Student: The target is an N-acetyltransferase from Muribaculaceae.

Target sequence: MMVQKQVWHRRTRYLIVTQNAATVQLELYKEPQDPDGVTAFICCLWVNEEERKHGHAGRLLDRAEEIAAREGHKRVHLEWCSLDSPQWVLEWYLRRGYEEQEFGHNSSLLVKELNQIK

Starting minibinder: SSKTKKFSSPVEELKDPKAFEIYLEQLLKHGVIVELFKQVLIKQYEEAKKNSESEFLEFASQISKIEIEIDD

The predicted pose of the binder on its target:
Amino acid sequence: MMVQKQVWHRRTRYLIVTQNAATVQLELYKEPQDPDGVTAFICCLWVNEEERKHGHAGRLLDRAEEIAAREGHKRVHLEWCSLDSPQWVLEWYLRRGYEEQEFGHNSSLLVKELNQIK
Amino acid sequence: SSKTKKFSSPVEELKDPKAFEIYLEQLLKHGVIVELFKQVLIKQYEEAKKNSESEFLEFASQISKIEIEIDD
Repeated sequence: MMVQKQVWHRRTRYLIVTQNAATVQLELYKEPQDPDGVTAFICCLWVNEEERKHGHAGRLLDRAEEIAAREGHKRVHLEWCSLDSPQWVLEWYLRRGYEEQEFGHNSSLLVKELNQIK
Repeated sequence: SSKTKKFSSPVEELKDPKAFEIYLEQLLKHGVIVELFKQVLIKQYEEAKKNSESEFLEFASQISKIEIEIDD
């Protein structure tokens, strides 16, 4: 698994890549983002079609969550979009300990508490 | 265990899209990144360039001294 830390003015981005199979990004903010108070955000999760169902997405989420916890964040957020993603993906996030925090017209903001370490 | 791979190029050179792509090809050839990683960096480059000059310069400075942690 390859990880690049990118230090920006008001955020740090982690680019996480598993060989040529899958990728995710984690953004860590110095200040809580309005209106939902987001400080750690997982985005751009992508799995190569031929590599699907090999657990790559779960490993990427685990790594991003581990980084966020290591950097002192108590929770992580991600967005599920009903226009781009099937219902079973939302249910998969829920099984991984995410909960729906906010609802938009075509999306849900999901949150997972990270204070349960070990 | 994990390893860190490092590579660098002057920020000013990365402003040219052709020079940026050549830099990424060198990263591939030296095993610093893989093809999927390159594709994501290209997308980030184009997005930052489209957003603002300030965001682009921040992105370029991050790639100028690239460090990759590789986990087993």

All structures and shifts in binding here are computed, not measured.

The first step is Q44R. The binder's Q44, in helix 3, hydrogen-bonds to the target's Q6 and Q25. Should I worry about wrecking binding?

Tutor: Yes, predicted binding is far worse. The variant has no reliable pose, so its contacts are unknown. Perhaps the longer, charged arginine cannot fit where the neutral amide does.

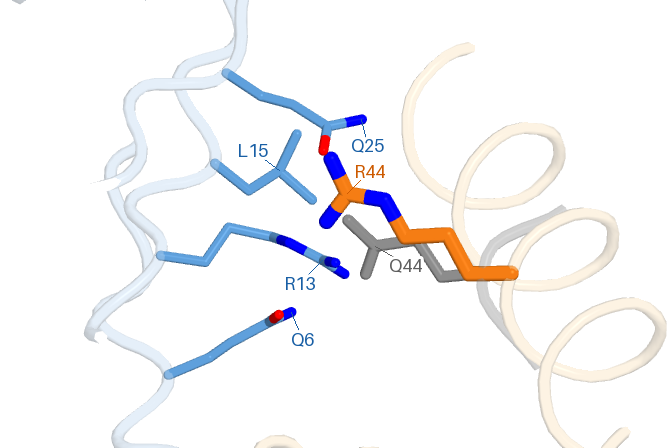
Q44R overlaid on the earlier pose, with the old side chain gray, the new one orange and target Q6, R13, L15 and Q25 blue. In every panel, a dashed line is a polar contact in that particular model; the text counts only contacts that most of the models share.

Student: The binder's F37, also in helix 3, rests against target M2, Q4, L15 and V17. True or false: F37Q would boost affinity.

Tutor: False; predicted affinity drops steeply. Glutamine hydrogen-bonds to target Q4 and still touches V17, but loses M2 and L15. A polar bond seems a poor exchange for covering those hydrophobic side chains.

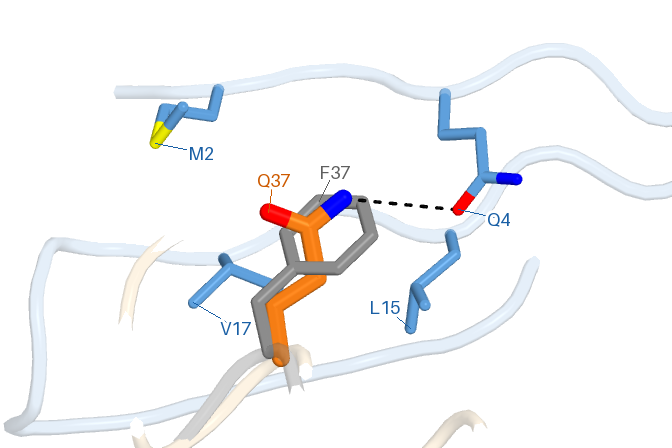
F37Q beside target M2, Q4, L15 and V17.

Student: In the binder's strand 2, I70 touches target M2. Is I70F likely to reinforce the interaction?

Tutor: No, it is predicted to stay about as it is. Phenylalanine meets the same methionine, so the extra bulk apparently adds little.

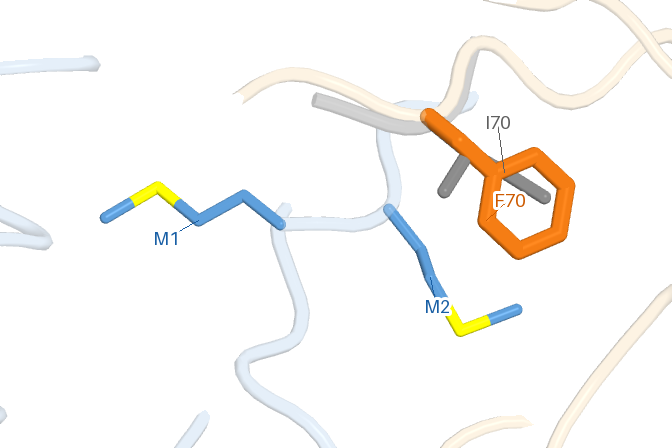
I70F with target M1 and M2.

Student: F37Y adds a hydroxyl to the ring lying on target M2, Q4, L15 and V17. Could that spoil binding?

Tutor: Yes, binding is expected to suffer badly, and no dependable pose emerges. The site may lack room for the hydroxyl, or a partner for it once buried.

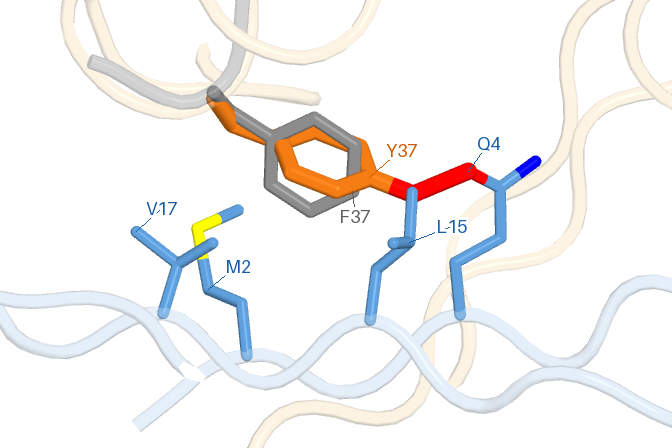
F37Y among target M2, Q4, L15 and V17.

Student: The binder's loop residue V34 contacts target M2, Q19 and N20. True or false: V34H would raise affinity.

Tutor: False; computed affinity goes down. Histidine touches target M2, V17 and Q19 and bonds to the T18 backbone, but leaves N20. Binder E35 also loses its backbone hydrogen bond to target N20, suggesting that the ring displaces the loop.

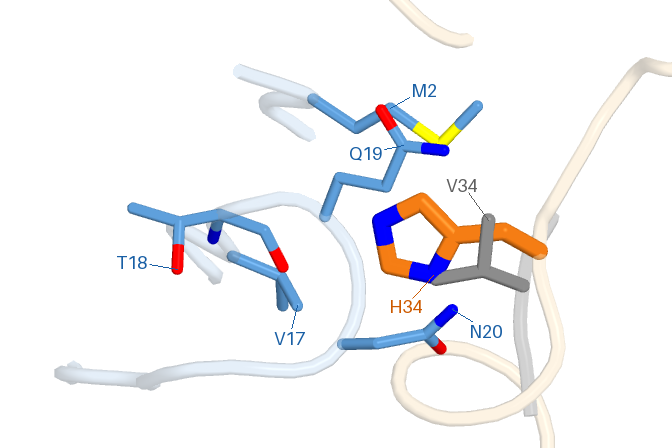
V34H near target M2, V17, T18, Q19 and N20.

Student: Binder D71, in strand 2, pairs backbones with target M1 and forms a salt bridge with target R63. Would D71H strengthen the interaction?

Tutor: No, modelled binding is about level. The backbone pairing survives, and histidine both touches and hydrogen-bonds to R63, which may make up for the salt bridge.

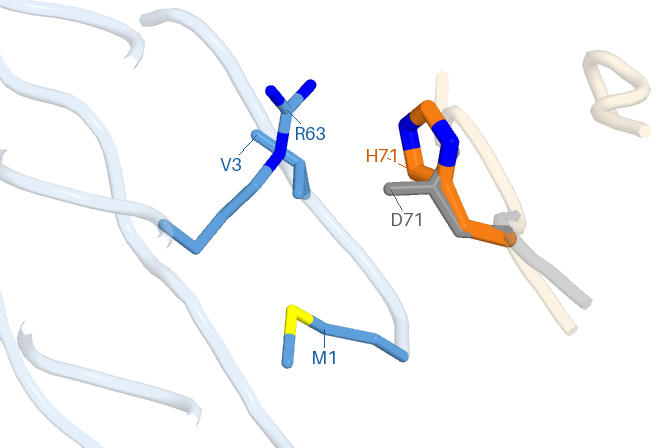
D71H with target M1, V3 and R63.

Student: In helix 4, binder E58 lies against target W8 and hydrogen-bonds to the backbone of target H9. I'm worried E58Q might damage binding. Should I be?

Tutor: No, it is predicted to enhance it, and this becomes the best design so far. Glutamine keeps the same contacts, so they don't explain the gain. Possibly a neutral amide is easier to shield from water beside tryptophan than a charge is.

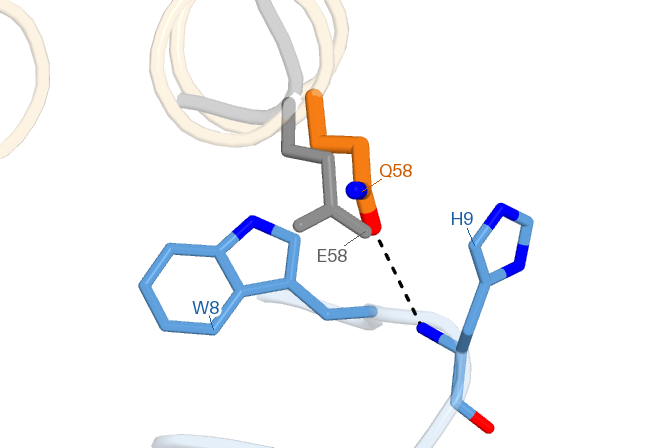
E58Q beside target W8 and H9.

Student: With E58Q carried forward, F37H puts a different ring against target M2, Q4, L15 and V17. True or false: affinity rises.

Tutor: False; predicted affinity falls sharply. Histidine hydrogen-bonds to target Q4 and keeps L15 and V17, but loses M2. Binder V40, L41 and Q44 lose contacts too, so the smaller, polar ring may unsettle helix 3.

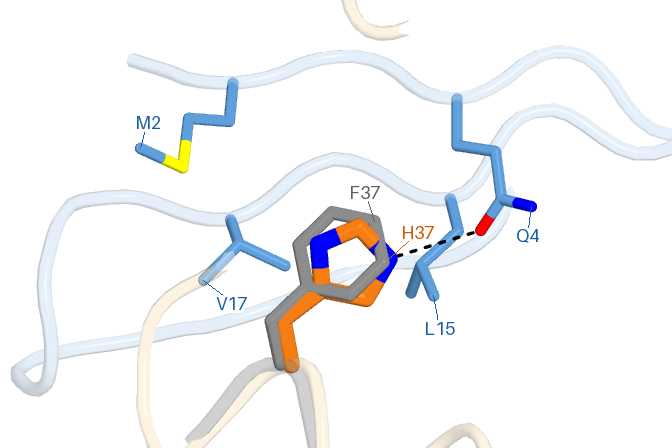
F37H facing target M2, Q4, L15 and V17.

Student: Binder I68, in strand 2, sits on target M2 and Q4. Is I68V likely to reinforce binding?

Tutor: Yes, the prediction improves, and I68V joins E58Q in the best design so far. Valine touches the same residues, leaving the cause unclear. It retains the branching that suits a strand, and its smaller size might let the chains settle together more easily.

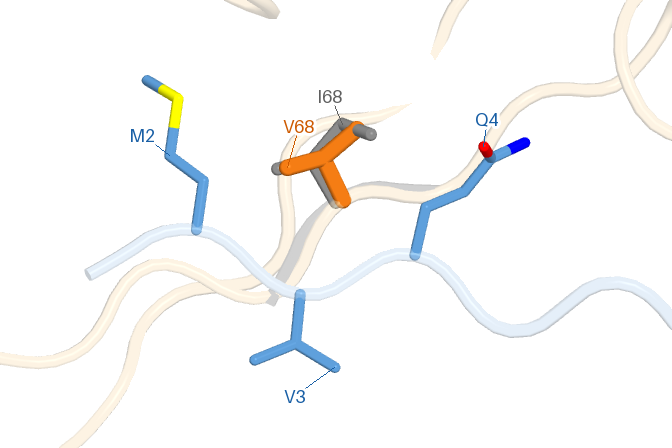
I68V alongside target M2, V3 and Q4.

Student: V34S changes the loop valine that meets target M2, Q19 and N20. Is there reason to fear for binding?

Tutor: Yes, it is predicted to weaken greatly, and the binder cannot be placed with confidence. Serine is probably too small and polar to replace valine's packing.

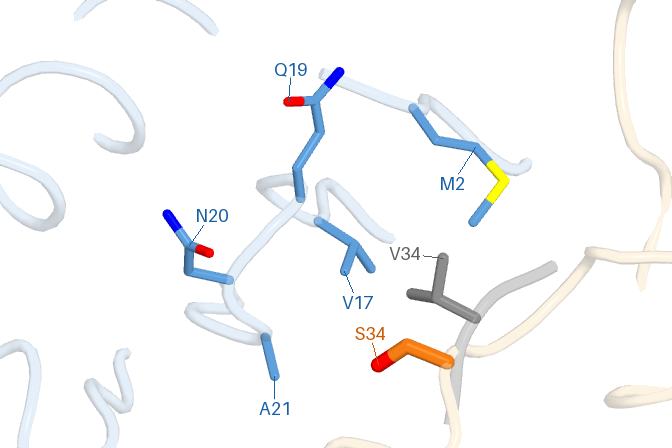
V34S with target M2, V17, Q19, N20 and A21.

Student: Binder I63, in helix 4, only grazes target Q4 and Q6. True or false: I63Y would improve affinity.

Tutor: False; expected affinity is far lower, with no trustworthy pose to inspect. Tyrosine might crowd the interface or disturb the binder's own fold. Light contact with the target need not mean spare room.

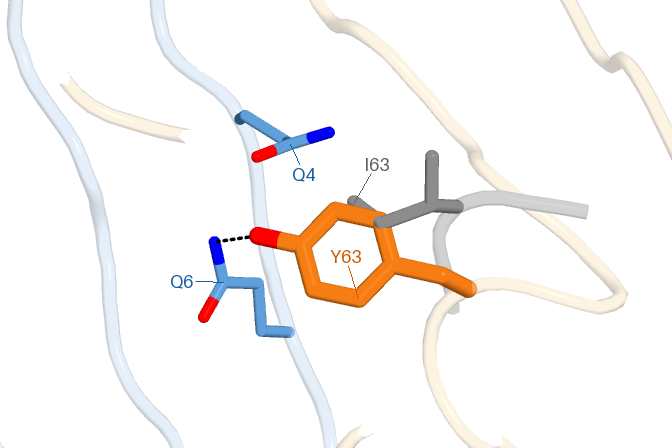
I63Y near target Q4 and Q6.

Student: V34H comes up again, now alongside E58Q and I68V, with the valine still touching target M2, Q19 and N20. Does it reinforce the interaction here?

Tutor: No, it is predicted to undermine it severely. Histidine reaches target M2, V17 and Q19, this time without bonding to T18. Binder E35 again loses its bond to target N20, and binder Q44 loses its bond to target Q25. The ring seems to disrupt how the binder sits.

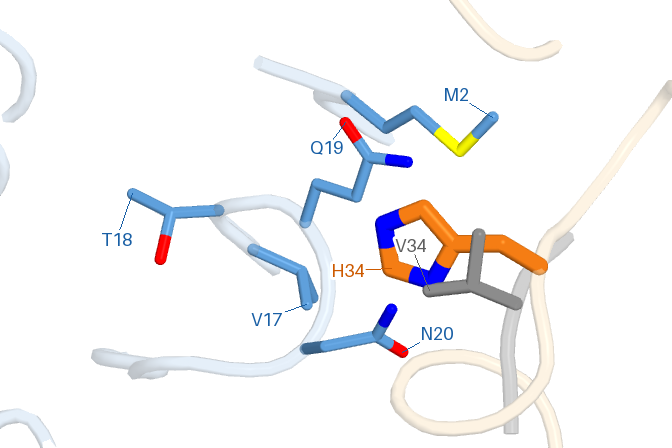
V34H amid target M2, V17, T18, Q19 and N20.

Student: E67K reverses a charge in strand 2, where the glutamate just brushes target V3 and Q4. Should that worry me?

Tutor: No, it seems to leave predicted binding alone. Lysine makes equally faint contact, which is probably why either charge is tolerated.

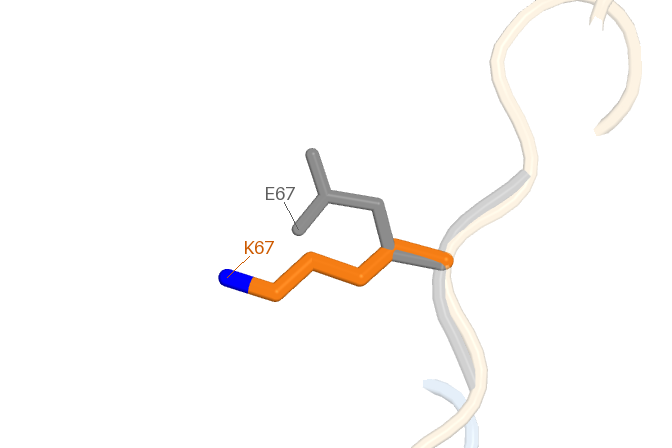
E67K, with no target residue close enough to be drawn.

Student: Binder E55, in helix 4, leans on target W8. True or false: E55I would tighten binding.

Tutor: False; modelled binding is much weaker. Isoleucine scarcely reaches W8, while binder L36 loses target T23 and binder Q44 its bond to target Q25. Glutamate's reach may matter more here than added hydrophobicity.

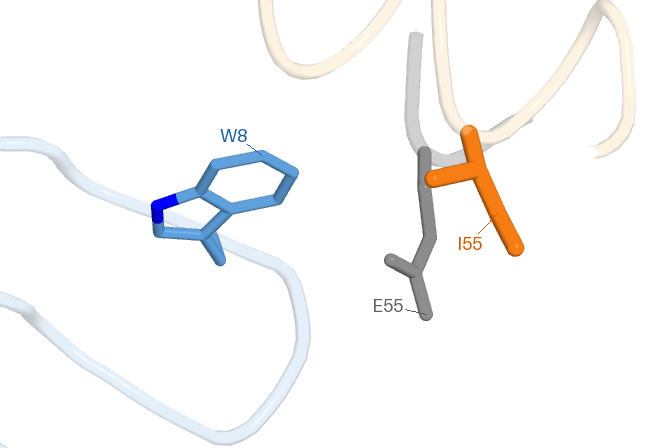
E55I next to target W8.

Student: Further along that helix, binder Q62 touches target Q6 and V7 and hydrogen-bonds to the V7 backbone. Is Q62N likely to strengthen the interaction?

Tutor: Yes, it is predicted to, so Q62N is kept in the best design so far. Asparagine makes the same contacts, which leaves the gain unexplained. A shorter side chain may give up less flexibility to form that bond.

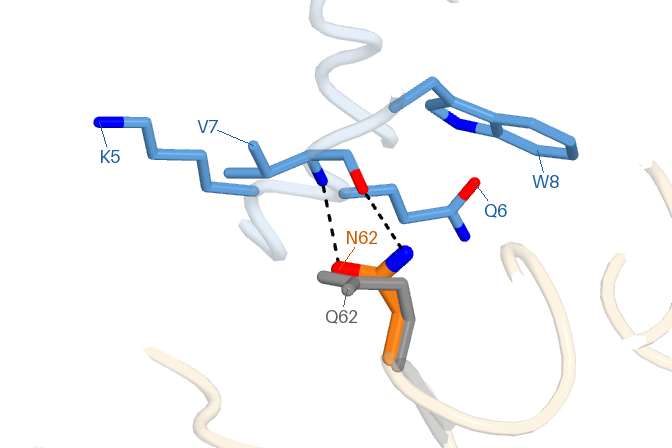
Q62N beside target K5, Q6, V7 and W8.

Student: Binder E35, in helix 3, uses its backbone to hydrogen-bond to target N20. Might E35N ruin binding?

Tutor: No, the prediction hardly moves. Asparagine keeps the bond, as one would expect for a contact made by the main chain.

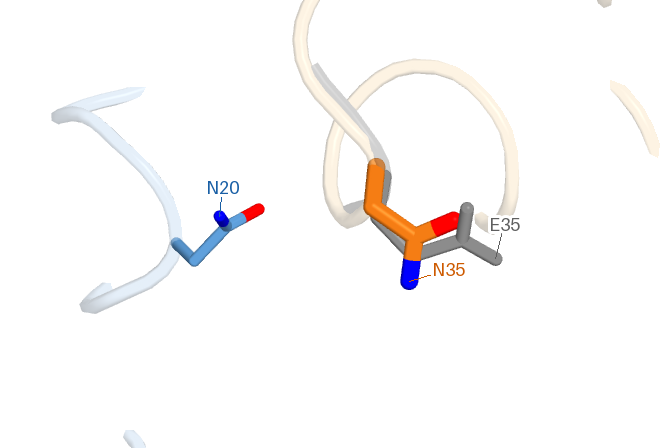
E35N with target N20.

Student: E35K puts a positive charge at that same position bonded to target N20. True or false: affinity goes up.

Tutor: False; computed affinity stays about level. The backbone bond persists with acidic, neutral and basic residues, suggesting that the side chain matters little.

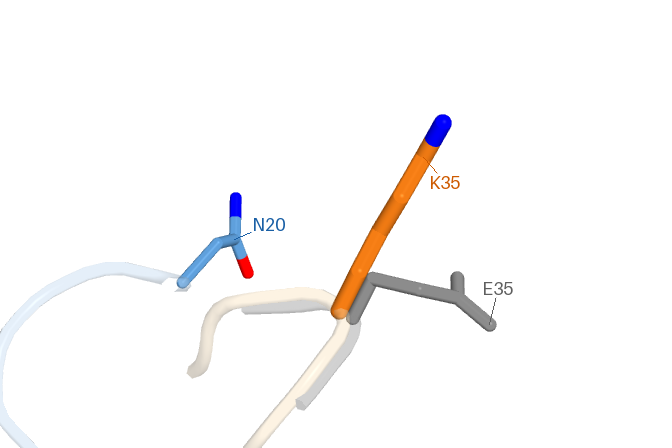
E35K with target N20.

Student: F37W enlarges the ring that contacts target M2, Q4, L15 and V17. Would that reinforce the interaction?

Tutor: No, predicted binding is far poorer. Tryptophan keeps those partners, but binder L41 loses target L15 and binder Q44 its bond to target Q25. The larger ring may prop helix 3 away from the surface.

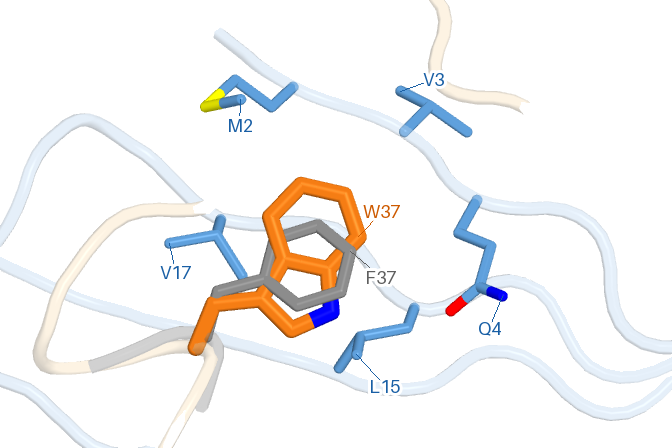
F37W against target M2, V3, Q4, L15 and V17.

Student: Which design is best overall?

Tutor: The one carrying E58Q, Q62N and I68V. It is predicted to bind far better than the start, with a confidently modelled interface.

Its sequence: SSKTKKFSSPVEELKDPKAFEIYLEQLLKHGVIVELFKQVLIKQYEEAKKNSESEFLQFASNISKIEVEIDD

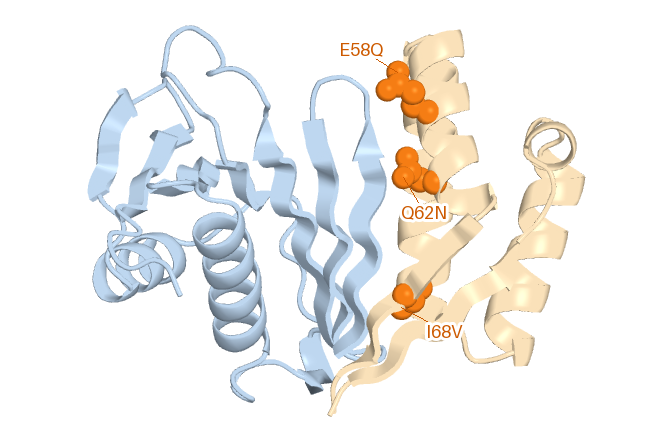
The final complex, with the target pale blue, the binder pale orange and the side chains from E58Q, Q62N and I68V as orange spheres.

Student: What does this target want from a binder?

Tutor: The predictions favor closely fitted hydrophobic side chains over the target's M2, L15 and V17. At binder position 37 that means phenylalanine, since the more polar and larger replacements all fare far worse. At 34, valine beats both serine and histidine. Binder L36, V40 and L41 extend this packing, though no step tests them, and glutamine at 44 supplies hydrogen bonds to target Q6 and Q25.

Along the target's Q6 to H9, they favor neutral amides that bond to its backbone: glutamine at binder position 58 and asparagine at 62. Glutamate is preferred to isoleucine at 55, where in the final design it touches target W8 and forms a salt bridge with target R11.

In strand 2, binder E69 and D71 pair backbones with target V3 and M1, and both form salt bridges with target R63, although histidine serves about as well at 71. Against target M2, valine is favored at binder position 68, and either isoleucine or phenylalanine suits 70. Binder positions 35 and 67 tolerate charge reversal.

Overall, the predictions favor small refinements that preserve existing contacts, and avoiding arginine at 44, tyrosine at 63, and departures in size or polarity at 34 and 37.